A minibinder against 4-aminobutyrate aminotransferase

The starting design is a 79-residue minibinder that lays its first strand and second helix against 4-aminobutyrate aminotransferase from Gammaproteobacteria. All structures and binding outcomes here come from computation, not experiment.

Target sequence: MKDGLLAIAEKHPEIGDVRGLGAMIAIELFEDGDHNKPDAKLTAEIVARARDKGLILLSCGPYYNVLRILVPLTIEDAQIRQGLEIISQCFDEAKQ

Starting binder: SNSNRIFIFTDKGFIVLDPADLNQNLRFLRQAGRDFKDDPEMFEQLGRQLVLVLKKFGYKEQAKEVQKEADKILKILNQ

The two are predicted to dock like this:
């Protein structure tokens, strides 16, 4: 999961940070990747787009610009890979 | 049941639900109420998202039941 999220982050500059704490991964979103500009609006859009595809993501953080994902340390599960694909699609669709 | 699945990433794990299995969805909600007992805002978000996904996939009667259970749990968490 984390390696797949890093590949998504390479394609999307709005993803400013991908952090792992054991099995939990946090994705922090910023306007144009500017770490001084948390992007809660984009975060809410990703959550809504993922929901429309059957993926529930929870947002958090003091600026509500963080997606928190708890995953197994290996990503051999086809369902985990499907979740990653949904996330990638949501970021692709959210750009203008 | 349909081919659709509900995928949920939370602080407590990666969960896959069958939207047609109301009892499974209700058991998930009850466990989430216990897991997020000290975070009613996060529980509310999770319950709301599940209801919306169920509606999106056409399971409106199940969504009503899930909404009722989520509201009951949230009331308890806010007491």
């Amino acid at each position: 999961m984390k390696d797949g999220l890093l590949a998504i982050a390479e394609k999307h500059p709005e993803i400013g940070d991908v952090r792992g704490l054991g099995a939990m991964i946090a994705i922090e979103l910023f306007e144009d990747g500017d770490h001084n500009k948390p992007d809660a609006k984009l975060t809410a859009e990703i959550v809504a787009r993922a929901r429309d595809k059957g993926l529930i993501l929870l947002s958090c953080g003091p600026y509500y610009n963080v997606l928190r994902i708890l995953v197994p340390l290996t990503i051999e599960d086809a369902q985990i890979r499907q979740g990653l694909e949904i996330i990638s699609q949501c970021f692709d669709e959210a750009k203008q | 049941s349909n081919s659709n699945r509900i995928f949920i990433f939370t602080d407590k794990g990666f969960i896959v639900l069958d939207p047609a299995d109301l009892n499974q969805n209700l058991r998930f909600l009850r466990q989430a109420g216990r897991d997020f007992k000290d975070d009613p805002e996060m529980f509310e978000q999770l319950g709301r998202q599940l209801v919306l996904v169920l509606k999106k996939f056409g399971y409106k009667e199940q969504a009503k039941e899930v909404q009722k259970e989520a509201d009951k749990i949230l009331k308890i968490l806010n007491q």

On the binder's first strand, Phe7, Phe9 and Thr10 form backbone hydrogen bonds with the target, and Phe9 sits among target Met1, Leu55, Leu57, Ile69 and Val71. The second helix covers target Arg51, Ile56 and Leu58. Each variant carries mutations in the binder and is compared with the parent sequence, the best design so far.

1. Ile8→Val/Phe9→Pro/Lys12→Leu/Glu41→Asp is predicted to weaken binding greatly. In the parent sequence, Ile8 rests against target Ile56, and Phe9 hydrogen-bonds to that residue's backbone. The variant has no reliable placement. Proline lacks both an aromatic ring and a backbone NH, so it may disrupt packing and strand pairing together.

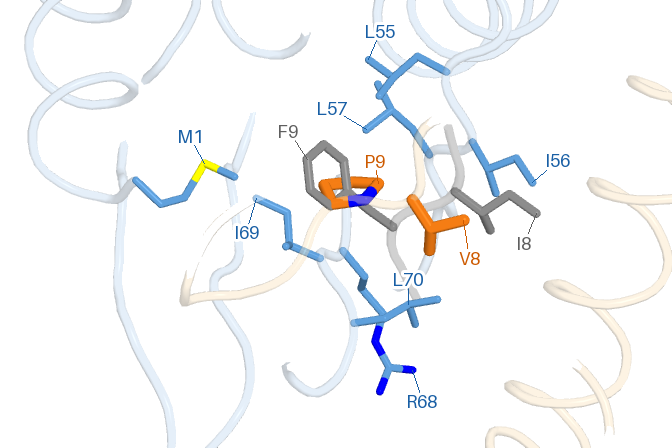
Phe9→Pro and Ile8→Val near target Leu55, Ile56 and Ile69, with old side chains gray, new ones orange and target residues blue. Dashes in these pictures mark polar contacts in a single prediction; the discussion ignores those that don't recur across predictions.

2. With Asp11→Asn/Met42→Phe/Gln45→Lys/Lys56→His, predicted binding is reduced. Asp11 forms a salt bridge with target Arg68 in the parent sequence, while Met42 and Gln45 touch target Leu58. The new contacts are uncertain, but neutral asparagine cannot keep the charge pair, which may contribute.

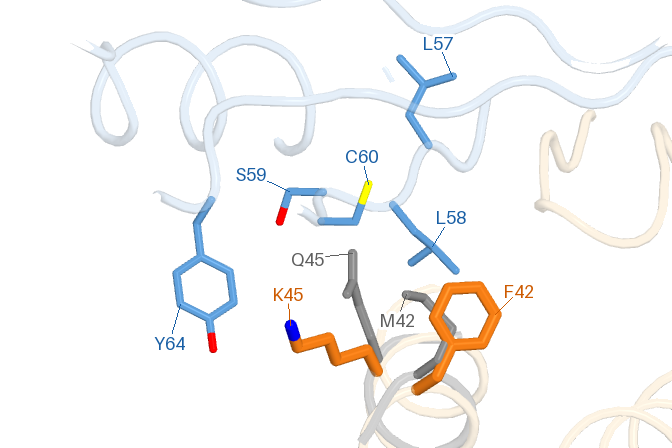
Gln45→Lys and Met42→Phe beside target Leu58, Ser59 and Tyr64.

3. Asp11→Asn/Gln49→Ile/Phe57→Asp sharply reduces predicted binding. The mutations remove the charge facing target Arg68, the amide that hydrogen-bonds to target Arg51 and the ring over target Gly54. Any of these losses could matter, and the modelled complex is too uncertain to separate them.

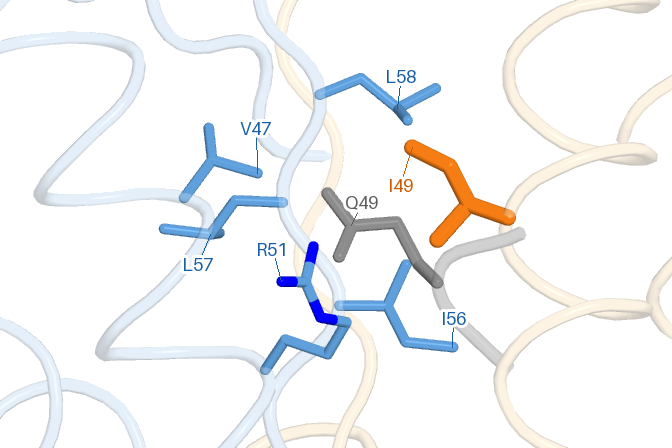
Gln49→Ile near target Arg51 and Ile56.

4. Ile6→Tyr/Ile8→Trp/Asp11→Trp is predicted to weaken binding. Both original isoleucines lie against target Ile56. No dependable pose emerges, but large aromatics may crowd this aliphatic contact, and Trp11 cannot form a salt bridge with target Arg68.

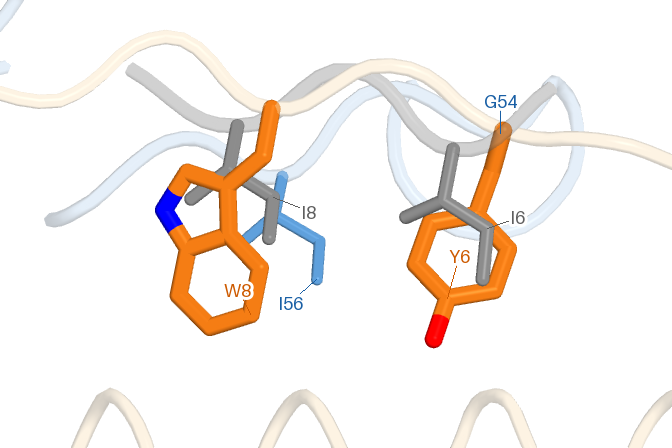
Ile6→Tyr and Ile8→Trp beside target Gly54 and Ile56.

5. For Arg34→Lys/Gln49→Glu/Phe57→Arg, predicted binding is reduced. Arg34 has no steady target contact, whereas Gln49 hydrogen-bonds to target Arg51 and Phe57 covers target Gly54. Adding charges at these last two sites may be costly, although the variant's geometry is unresolved.

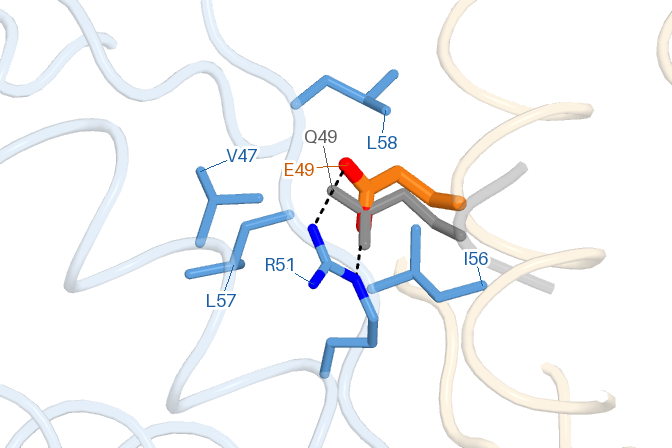
Gln49→Glu near target Val47, Arg51 and Ile56.

6. Phe14→His/Gln49→Val/Phe57→His is predicted to weaken binding substantially. More polar rings replace the phenylalanines that touch target Gln79 and Gly54, and valine's side chain cannot hydrogen-bond to target Arg51. Without a trustworthy pose, these remain possible causes.

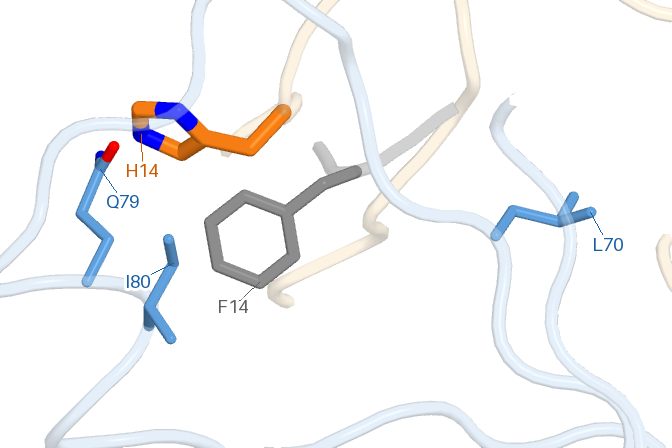
Phe14→His near target Leu70, Gln79 and Ile80.

7. Phe9→Trp/Thr10→Phe/Met42→Val reduces predicted binding. In the parent sequence, Phe9 occupies a hydrophobic pocket, and Thr10 and Met42 contact target Leu58. The variant's position is unclear, but bulkier side chains may keep the strand from pairing closely with the target.

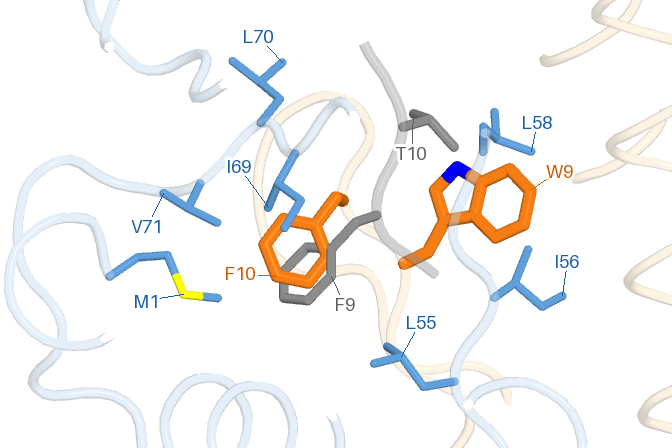
Phe9→Trp and Thr10→Phe, overlaid on the parent pose, near target Leu55, Leu58 and Ile69.

8. With Ile6→Phe/Phe9→Tyr/Gln49→Met, predicted binding is greatly reduced. The variant cannot be placed with confidence. In the parent arrangement, it would add bulk beside target Ile56, bring a hydroxyl into the largely nonpolar pocket and lose the hydrogen bond to target Arg51, all plausible penalties.

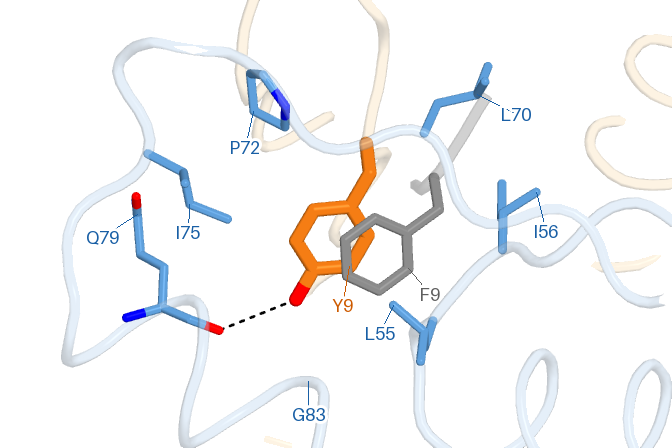
Phe9→Tyr among target Leu55, Ile75, Gln79 and Gly83.

9. Met42→Gln/Gln45→Arg/Lys56→Arg is predicted to strengthen binding and becomes the parent sequence. Position 42 trades packing against target Leu58 for a hydrogen bond to the target Ser59 backbone. Arg45 bonds to target Ser59 and leans on target Tyr64, while Arg56 adds a salt bridge to the existing contact with target Asp52. Elsewhere, binder Asp11 gains a backbone hydrogen bond with target Arg68, and binder Phe9 loses contact with target Val71. The added polar pairing may explain the gain, but no mutation is isolated.

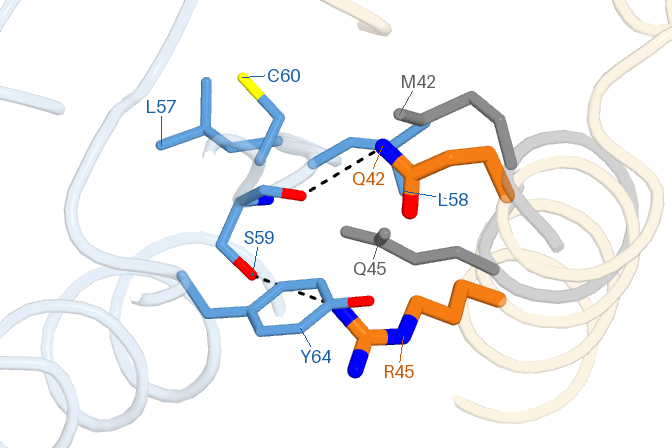
Gln45→Arg and Met42→Gln beside target Leu58, Ser59 and Tyr64.

10. Phe7→Ile/Asp11→Ala/Leu46→Met/Phe57→Val markedly reduces predicted binding. In the parent sequence, these positions touch target Leu55, Arg68, Leu58 and Gly54, respectively. The new contacts cannot be assigned, though the smaller Ala11 and Val57 may leave their partners poorly covered.

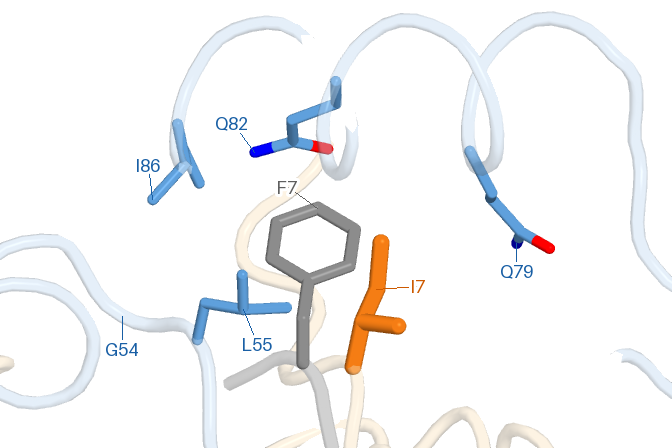
Phe7→Ile near target Leu55, Gln79 and Gln82.

11. With Phe7→Leu/Phe14→Met/Gln49→Asn, predicted binding is improved, and all three mutations are carried forward. Leu7 keeps the backbone bonds to target Gly54 and Ile56, and Asn49 retains the hydrogen bond to target Arg51. Where Phe14 touches target Pro72, Ile75 and Gln79, Met14 gives up the last but reaches target Met1, Ile69, Val71 and Ile80. A flexible chain may fit this hydrophobic patch better than a rigid ring, although the credit belongs to the set.

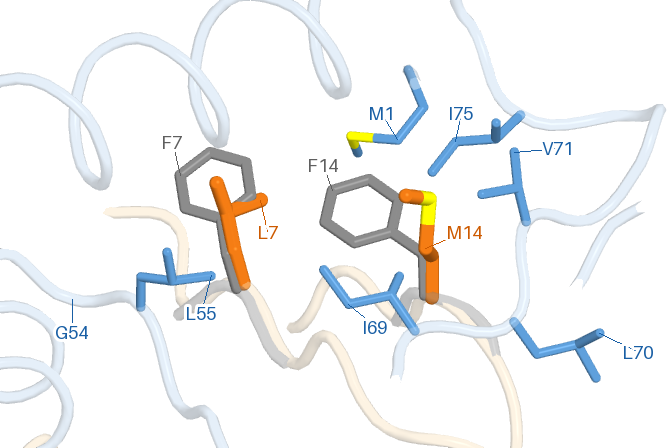
Phe7→Leu and Phe14→Met near target Leu55, Ile69, Val71 and Ile75.

12. Ile6→Phe/Leu46→Arg/Val53→Met is predicted to weaken binding severely. Ile6 and Leu46 only graze the target in the parent sequence, while Val53 sits against target Arg51 and Ile56. No clear binding mode remains. Extra bulk and a partly buried charge could disturb either the interface or the binder's own fold.

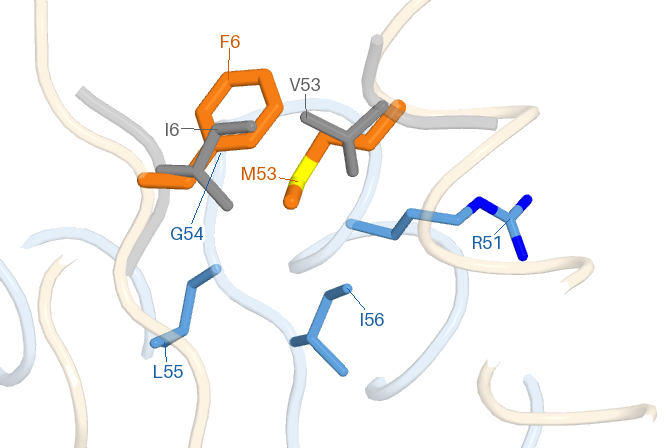
Val53→Met and Ile6→Phe beside target Arg51, Gly54 and Ile56.

13. Ile15→Ala/Lys37→Arg/Arg45→Thr/Arg56→Lys improves predicted binding, giving a new parent sequence. Position 45 exchanges hydrogen bonding with target Ser59 for packing against target Leu58, and binder Asp11 regains its salt bridge with target Arg68. Lys56 merely brushes target Asp52, losing the arginine's hydrogen bond, and positions 15 and 37 have no steady target contact before or after. With both gains and losses, the contacts explain the result only partly.

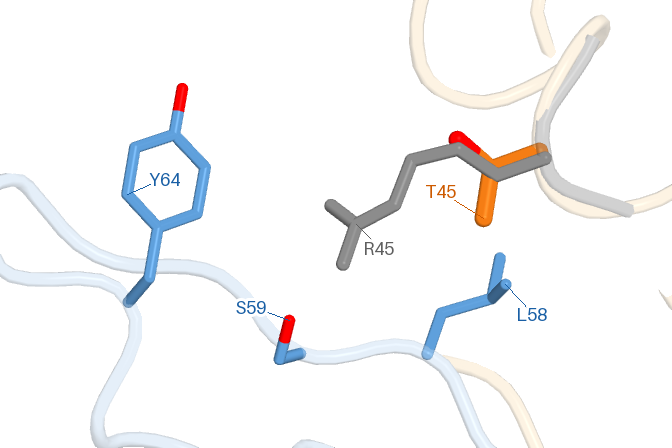
Arg45→Thr near target Leu58, Ser59 and Tyr64.

14. For Ile8→Arg/Val16→Ala/Phe57→Ala, predicted binding is sharply reduced. The original side chains cover target Ile56, Gln79 and Gly54, respectively. The variant's pose is unreliable, but placing a charge at the first site and trimming the others probably erodes nonpolar packing.

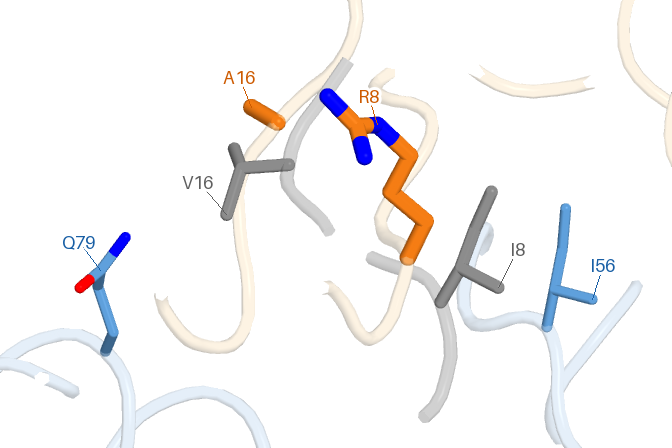
Ile8→Arg and Val16→Ala beside target Ile56 and Gln79.

15. Arg27→Glu/Gln42→Tyr/Asn49→Glu is predicted to weaken binding. Tyr42 touches target Leu58, as Gln42 now does, but loses the hydrogen bond to the target Ser59 backbone. Binder Phe36 also loses contact with target Leu58, while position 27 stays off the interface. Glu49 replaces the hydrogen bond to target Arg51 with a salt bridge, which apparently does not compensate.

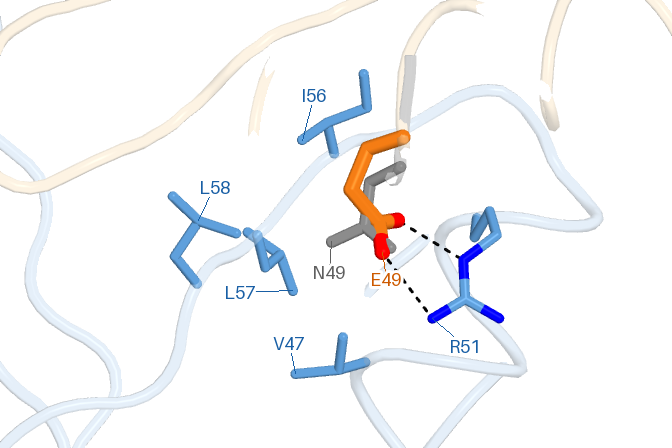
Asn49→Glu near target Arg51 and Ile56.

16. Phe9→Arg/Glu41→Ile/Leu46→His/Leu52→Ile greatly reduces predicted binding. In the parent sequence, Phe9 nestles against target Met1, Leu55 and Ile69, and the leucines touch target Leu58 and Arg51. Burying arginine in the hydrophobic pocket is a likely penalty, though the new arrangement is uncertain.

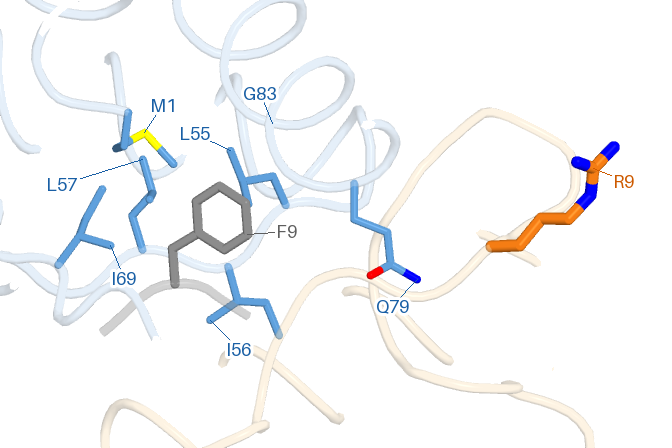
Phe9→Arg, overlaid on the parent pose, among target Met1, Leu55 and Ile69.

17. With Met14→Pro/Gln42→Arg/Asn49→Glu, predicted binding is reduced. Pro14 still touches target Pro72 and Ile75 but no longer reaches target Ile69 or Val71. Position 42 loses its bond to the target Ser59 backbone, and binder Asp11 its salt bridge with target Arg68. These losses may outweigh any benefit from the salt bridge between Glu49 and target Arg51.

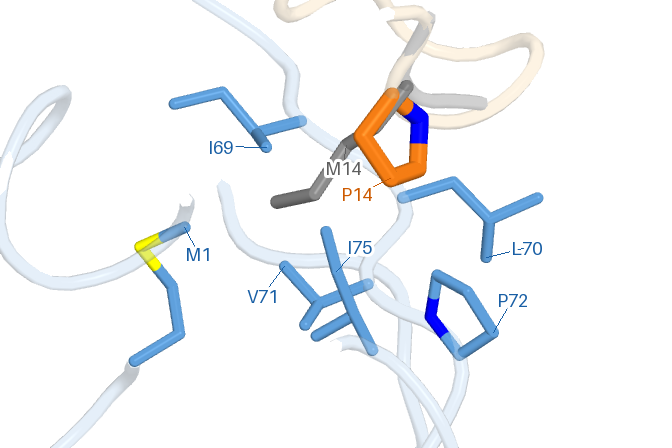
Met14→Pro near target Ile69, Val71, Pro72 and Ile75.

The best design overall is variant 13: SNSNRILIFTDKGMAVLDPADLNQNLRFLRQAGRDFRDDPEQFETLGRNLVLVLKKFGYKEQAKEVQKEADKILKILNQ

It differs from the start by Phe7→Leu/Phe14→Met/Ile15→Ala/Lys37→Arg/Met42→Gln/Gln45→Thr/Gln49→Asn, with position 56 back to lysine. Its interface is confidently modelled, and predicted binding is greatly improved over the starting design.

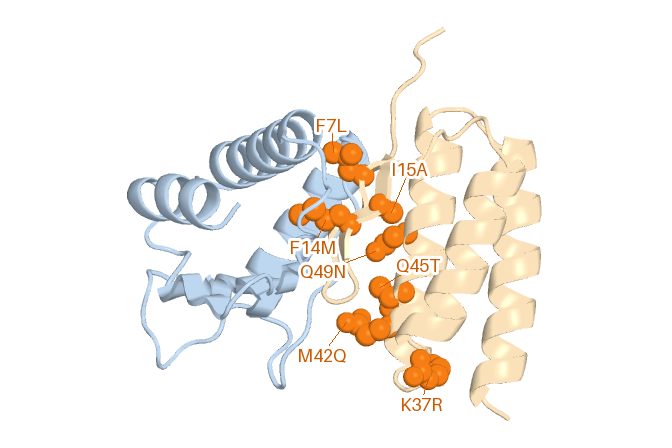
The final complex, with the target pale blue, the binder pale orange and side chains that differ from the start as orange spheres.

Against this target, the predictions favor a binder whose residues 7 to 11 make backbone hydrogen bonds with target Gly54, Ile56, Arg68 and Leu70. They favor Phe9 in the hydrophobic pocket, an acidic residue 11 facing target Arg68, and a flexible nonpolar residue 14 reaching target Ile69 and Val71. Aliphatic side chains at binder positions 6, 8 and 53 suit target Ile56, and binder Phe57 covers target Gly54. On the binder's second helix, the preferred combination places Gln42 at the target Ser59 backbone, Thr45 and Leu46 against target Leu58, and a neutral amide at 49 beside target Arg51.

The predictions disfavor variants that replace binder Phe9, Asp11 or Phe57, put aromatics at 6 or 8, or introduce charge at 8, 46 or 49. Because every variant changes several residues, these preferences are inferred from combinations rather than established one position at a time.